# A nanobody against a UspA domain: fitting side chains to a mixed surface

How does a binder cover greasy side chains without stranding the charges and backbone groups that lie among them? That is the problem posed by this site on a UspA domain-containing protein from Caldisericota, where a strand, loops and helices mix all of these together. Every structure here is modeled, and the effects on binding are estimates that no experiment has checked.

The target sequence: MFKVIILSYDFSKFSEMAIPYVKEFRNFGTEKVILVTALEYEGLSARLVSRSVELSEYKENTIKRLEPVKKEFEEVGLDVGVFVEYGIASEIIVKEAIEEKAGLIIMGALGSGLASNLLGSTVQNVLKISPVPVFIVPAK

The starting nanobody, a 113-residue VHH: DVQLVESGGGLVQPGGSLRLSCAASESTFSGFDMAWYRQGPGEQRELVAVITPRGGAAYADSVKGRFTISRDNAKNMVYLLMSNLRPEDTAVYYCNRLGSEPWGQGTQVTVSS

Numbering runs sequentially along each chain and follows no antibody scheme. Each mutant is built on, and compared with, the best design so far, called the baseline.

## The target's strand and its neighbors

What happens with F32->W, in the binder's CDR1? It is predicted to be severely damaging. F32 lies against the target's strand residues F83 and E85 and helical I92, whereas the tryptophan mutant has no reliable docked structure. The double ring may be too large for this space.

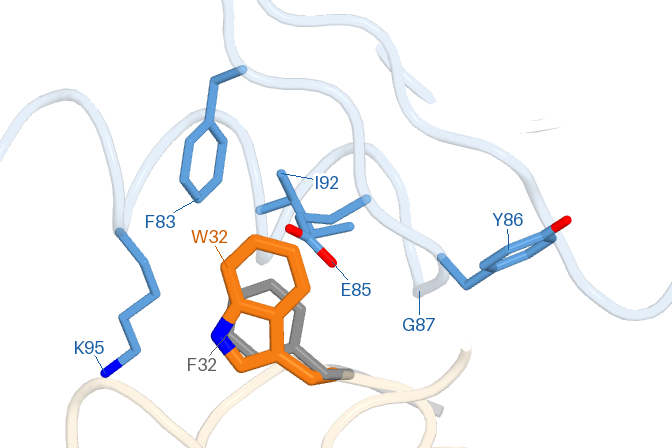
F32->W near target F83, E85 and I92, with the old side chain gray, the new one orange and target residues blue. In every panel, a dashed line is a polar contact in that particular model; a bond that most other predictions lack is treated as absent in the text.

And the same residue in CDR3, L98->W? This is predicted to destabilize the complex greatly. The leucine nestles among target Y41, L55 and Y86. With tryptophan, the binder's placement becomes uncertain, perhaps because a broad, rigid ring cannot follow that contour.

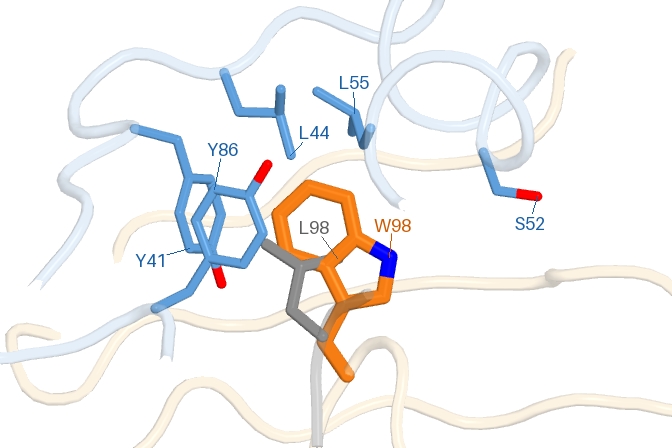
L98->W with target Y41, L55 and Y86.

What about D33->F in CDR1? It is predicted to be advantageous, and this mutant becomes the baseline. The aspartate rests on target Y86 and shares a backbone hydrogen bond with it. Phenylalanine keeps that bond and also reaches Y41, L44 and G87, so a nonpolar ring plausibly suits this patch better than a charge. Binder V50, A58 and L98 leave Y41, while V50 finds target L44 and V49, and binder L47 also meets V49.

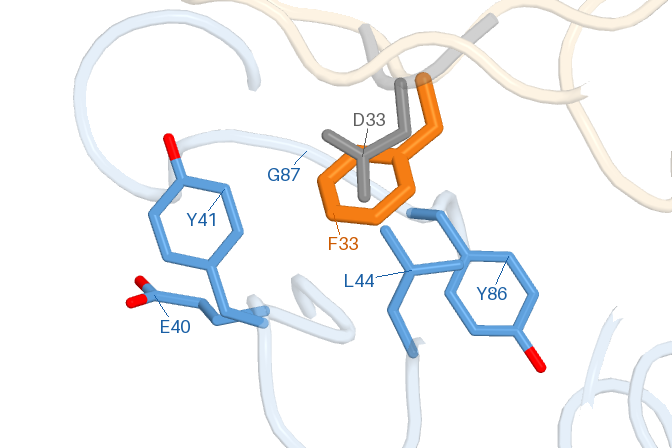
D33->F with target Y41, L44, Y86 and G87.

## CDR2 and the margin of CDR1

Does T52->M in CDR2 make a difference? It is predicted to be tolerated, with no clear gain, so the baseline stands. Threonine only grazes target L44, and the longer methionine settles against it. An added contact need not improve a design.

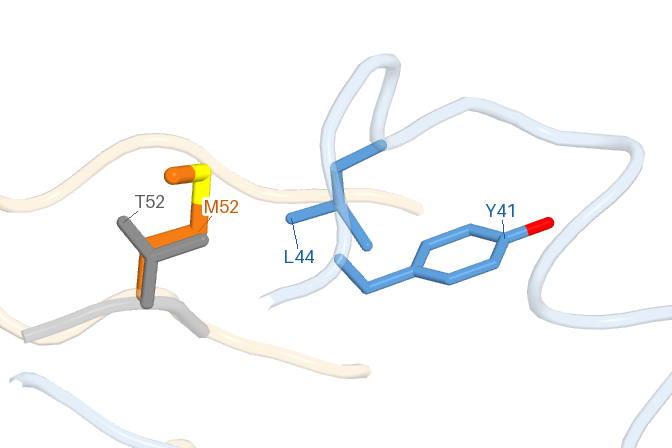
T52->M beside target Y41 and L44.

How does S30->E fare in CDR1? The prediction is that it destabilizes the complex. Serine sits at the fringe of the target's helical E91 and K95. Glutamate leans on K95 but brings its negative charge close to E91, and that repulsion probably outweighs the contact.

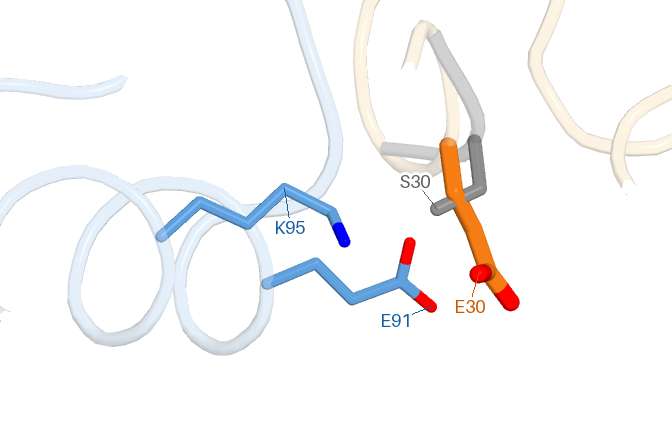
S30->E beside target E91 and K95.

## CDR3 and the helix bearing target K59

Does L98->W behave differently with F33 in place? Again it is predicted to be very damaging. The leucine now touches target L55 and Y86, and tryptophan once more leaves no dependable pose. Losing its contact with Y41 has apparently not made this position any more accommodating.

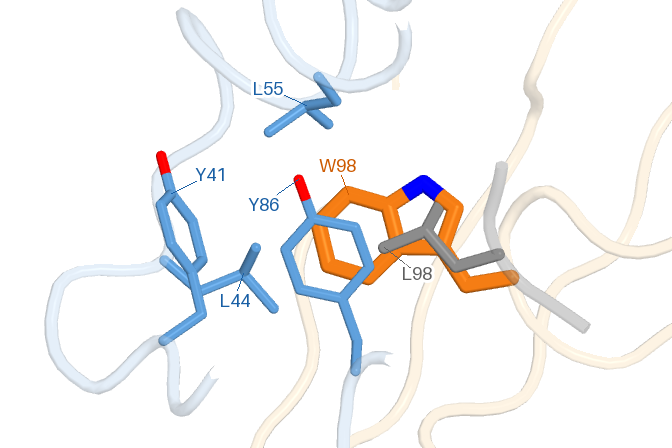
L98->W with target Y41, L44, L55 and Y86.

What of its neighbor, G99->V? This mutation is predicted to stabilize the complex and is carried forward. Glycine offers a backbone hydrogen bond to target K59. Valine retains it and packs against L55, S56, K59 and Y86, apparently filling vacant space. Elsewhere, binder S100 loses its hydrogen bond to K59, binder E26 gains a salt bridge with target K95, and binder D61 gains a backbone hydrogen bond to target S50.

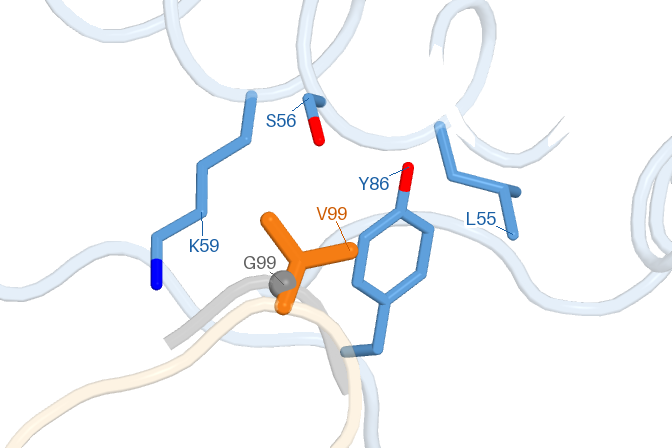
G99->V among target L55, S56, K59 and Y86.

## Across the three CDRs

Can CDR1 take S30->P? Proline is predicted to be tolerated but no better, and serine stays. The faint contacts with target E91 and K95 fade, as does the hydrogen bond from binder S27 to target E99, while binder T28 and F32 move against K95. Unlike glutamate, proline adds no charge, which may explain its harmlessness.

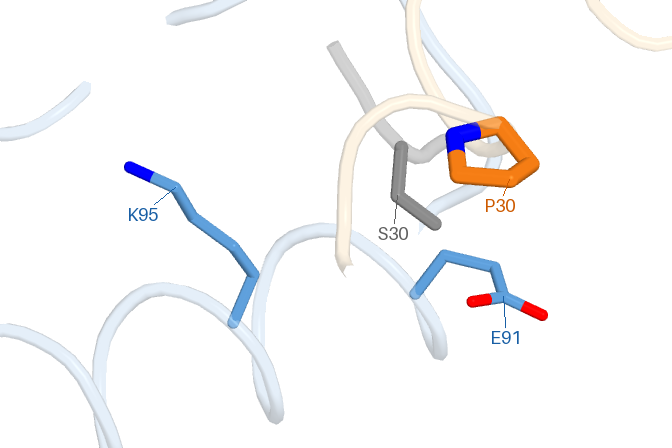
S30->P near target E91 and K95.

One residue along, what does G31->L do? It is predicted to be highly damaging. The glycine backbone hydrogen-bonds to the backbone of target I88, in a loop, and to E91. The leucine mutant finds no convincing pose, suggesting that this close approach leaves little room for a side chain.

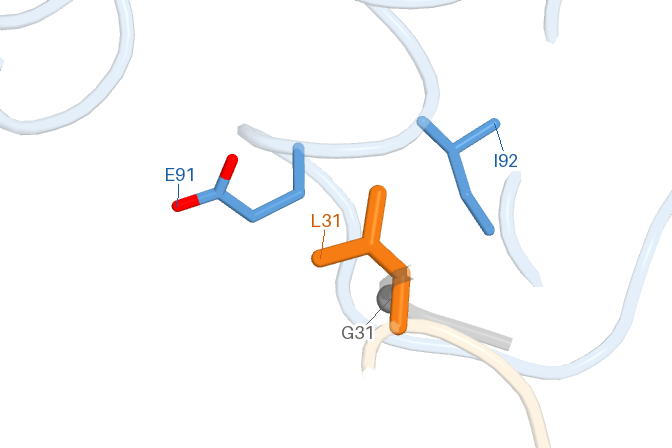
G31->L next to target E91 and I92.

How about a gentler mutation in CDR3, L98->M? It is predicted to destabilize the complex, though less than tryptophan. Methionine touches the same target L55 and Y86, so its own contacts do not explain the result. Farther away, binder S30 bonds to target E91 and binder T52 meets L44, but the hydrogen bonds from binder S27 and D61 disappear.

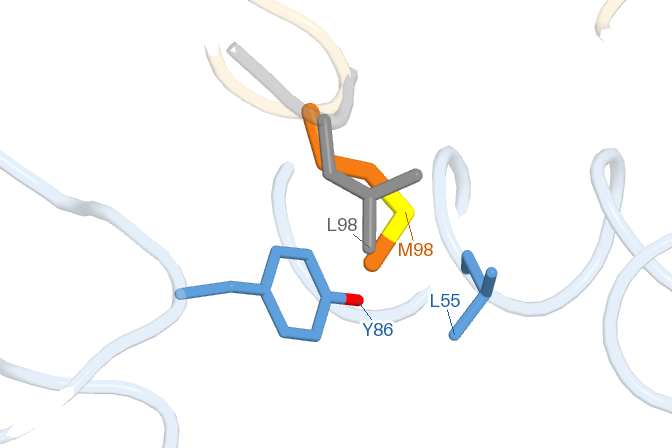
L98->M against target L55 and Y86.

What does a hydroxyl do in CDR1, through F32->Y? The predicted effect is neutral, and F32 is retained. Tyrosine covers target F83, E85 and I92 just as phenylalanine does, although binder S27 loses its bond to target E99. Recalling tryptophan, we can infer that a single ring is what fits.

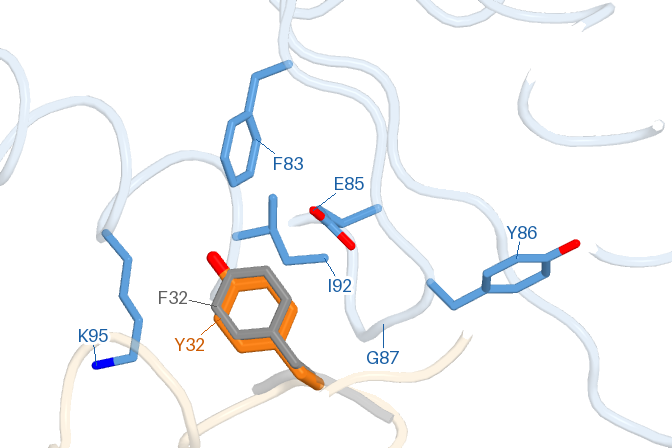
F32->Y with target F83, E85 and I92.

And removing a hydroxyl in CDR2, with Y59->F? That is predicted to be tolerated, leaving the baseline as it is. Either ring merely brushes the target's helical A46 and V49, so the hydroxyl seems to matter little. The S27 bond is lost here too, evidently at little cost.

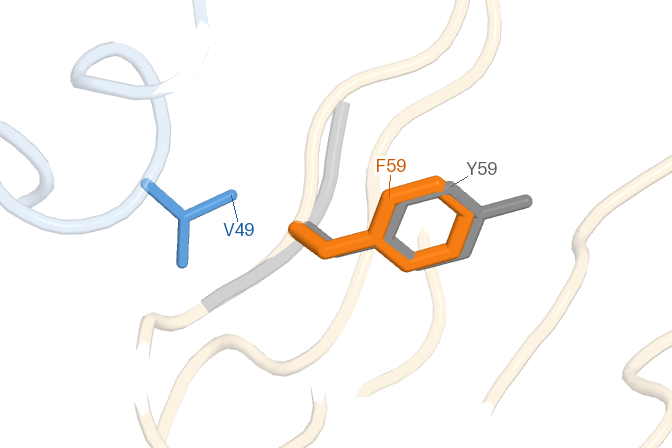
Y59->F near target V49.

Back in CDR1, how does G31->I turn out? It is predicted to be damaging. Isoleucine preserves the backbone pairing with target I88 and packs on E91, I92 and K95, but gives up the backbone bond to E91. Binder E26 also comes near the like-charged target E99. The extra packing does not seem to repay these disturbances.

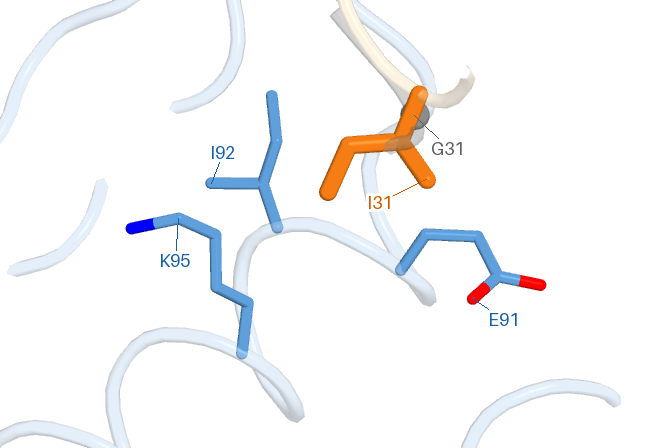
G31->I against target E91, I92 and K95.

What if the side chain is polar, as in G31->H? The mutant is predicted to destabilize the complex sharply. Histidine hydrogen-bonds to target E91 and lies against E91 and K95, yet glycine's backbone bonds to I88 and E91 are gone. Every replacement tried here fares worse, which points to a need for glycine's small size or backbone freedom.

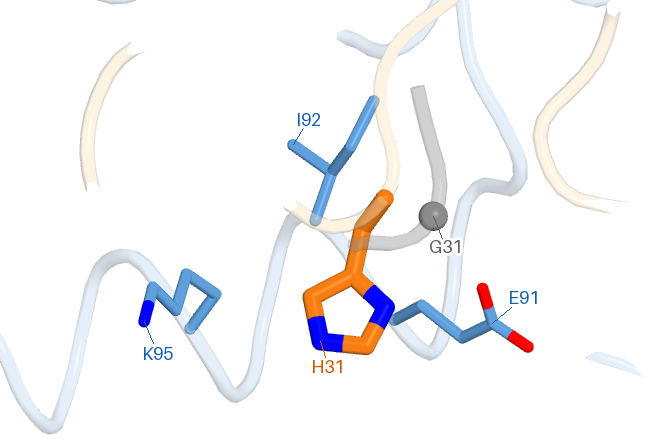
G31->H with target E91, I92 and K95.

What follows from V99->Y in CDR3? A large destabilization is predicted. Tyrosine keeps the backbone bond to target K59 and still touches L55 and S56, but loses valine's packing on K59 and Y86. Binder L47 and D61 lose contacts as well. The space seems to suit a compact side chain, with glycine too small and tyrosine too large.

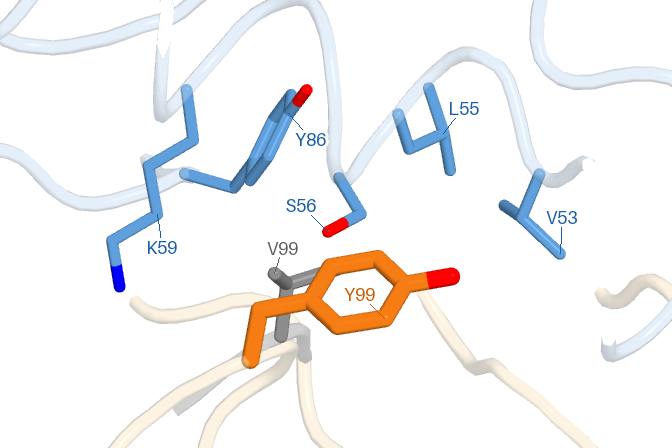
V99->Y among target L55, S56, K59 and Y86.

What about a pair of CDR2 mutations, P53->A/A58->G? Together they are predicted to be strongly advantageous, giving a new baseline. Alanine packs on target I88 as proline did, and glycine skims S45 as well as the A46 and V49 that A58 brushed. Binder S30 gains a hydrogen bond to target E91, while binder F32 meets K95 and binder V50 meets L48. The E26 salt bridge, the D61 bond and the packing of L47 on target S52 are lost. Smaller, more flexible residues may let the binder reseat, but neither mutation is tested alone, so neither can claim the credit.

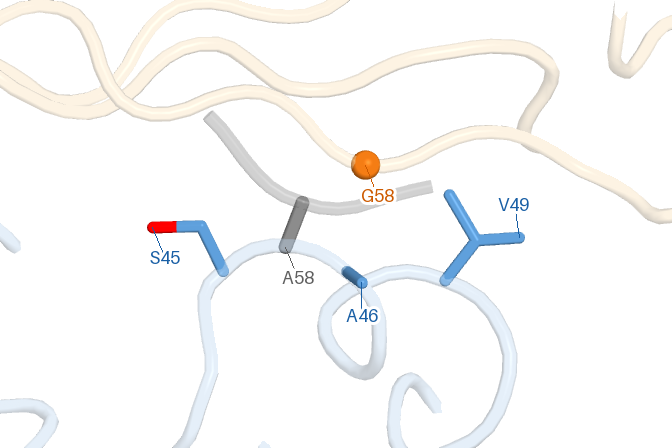
A58->G beside target S45, A46 and V49.

Can CDR3 accept S100->I? This is predicted to be very damaging, so serine remains. In this baseline, S100 hydrogen-bonds to target K59 and E85. Isoleucine bonds to neither and scarcely reaches E85, and binder R97 loses its packing there. Binder L47 and L98 regain target S52 and L55, respectively, but that apparently cannot replace a hydroxyl between charged groups.

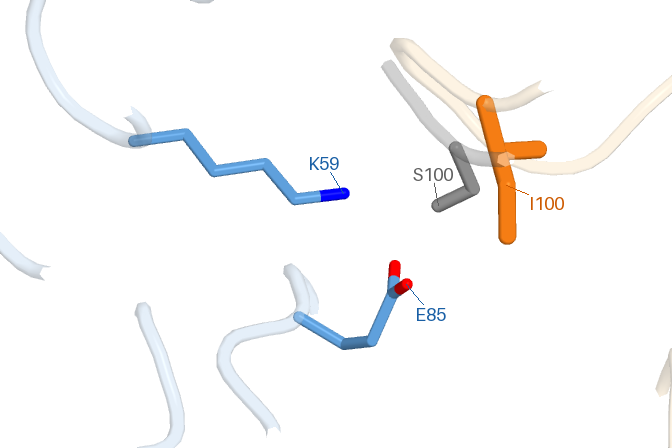
S100->I with target K59 and E85.

## The whole interface

The best design carries D33->F/P53->A/A58->G/G99->V. Its interface is modeled with confidence, and it is predicted to form a far more stable complex than the starting nanobody.

Its sequence: DVQLVESGGGLVQPGGSLRLSCAASESTFSGFFMAWYRQGPGEQRELVAVITARGGAGYADSVKGRFTISRDNAKNMVYLLMSNLRPEDTAVYYCNRLVSEPWGQGTQVTVSS

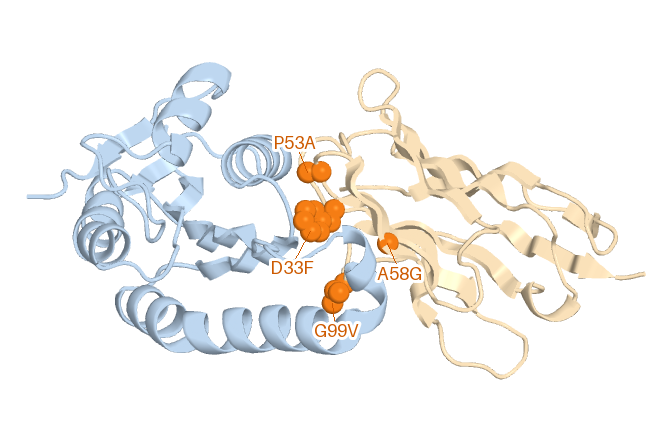
The final complex, with the target pale blue, the binder pale orange and side chains that differ from the start as orange spheres.

So what does this target want? The predictions favor a CDR1 whose backbone pairs with target I88 and Y86. That stretch does best with glycine at binder position 31, a single aromatic ring at 32 over target F83, E85 and I92, and phenylalanine at 33 against target Y41 and Y86. In CDR3 they favor leucine at 98, a compact hydrophobe such as valine at 99, and serine at 100 to bond with target K59 and E85. In CDR2 they favor alanine at 53 together with glycine at 58, while the mutations tried at 52 and 59 matter little.

They argue against tryptophan at binder position 32 or 98, methionine at 98, tyrosine at 99, bulk at 31, a negative charge at 30 beside target E91, and a greasy side chain at 100.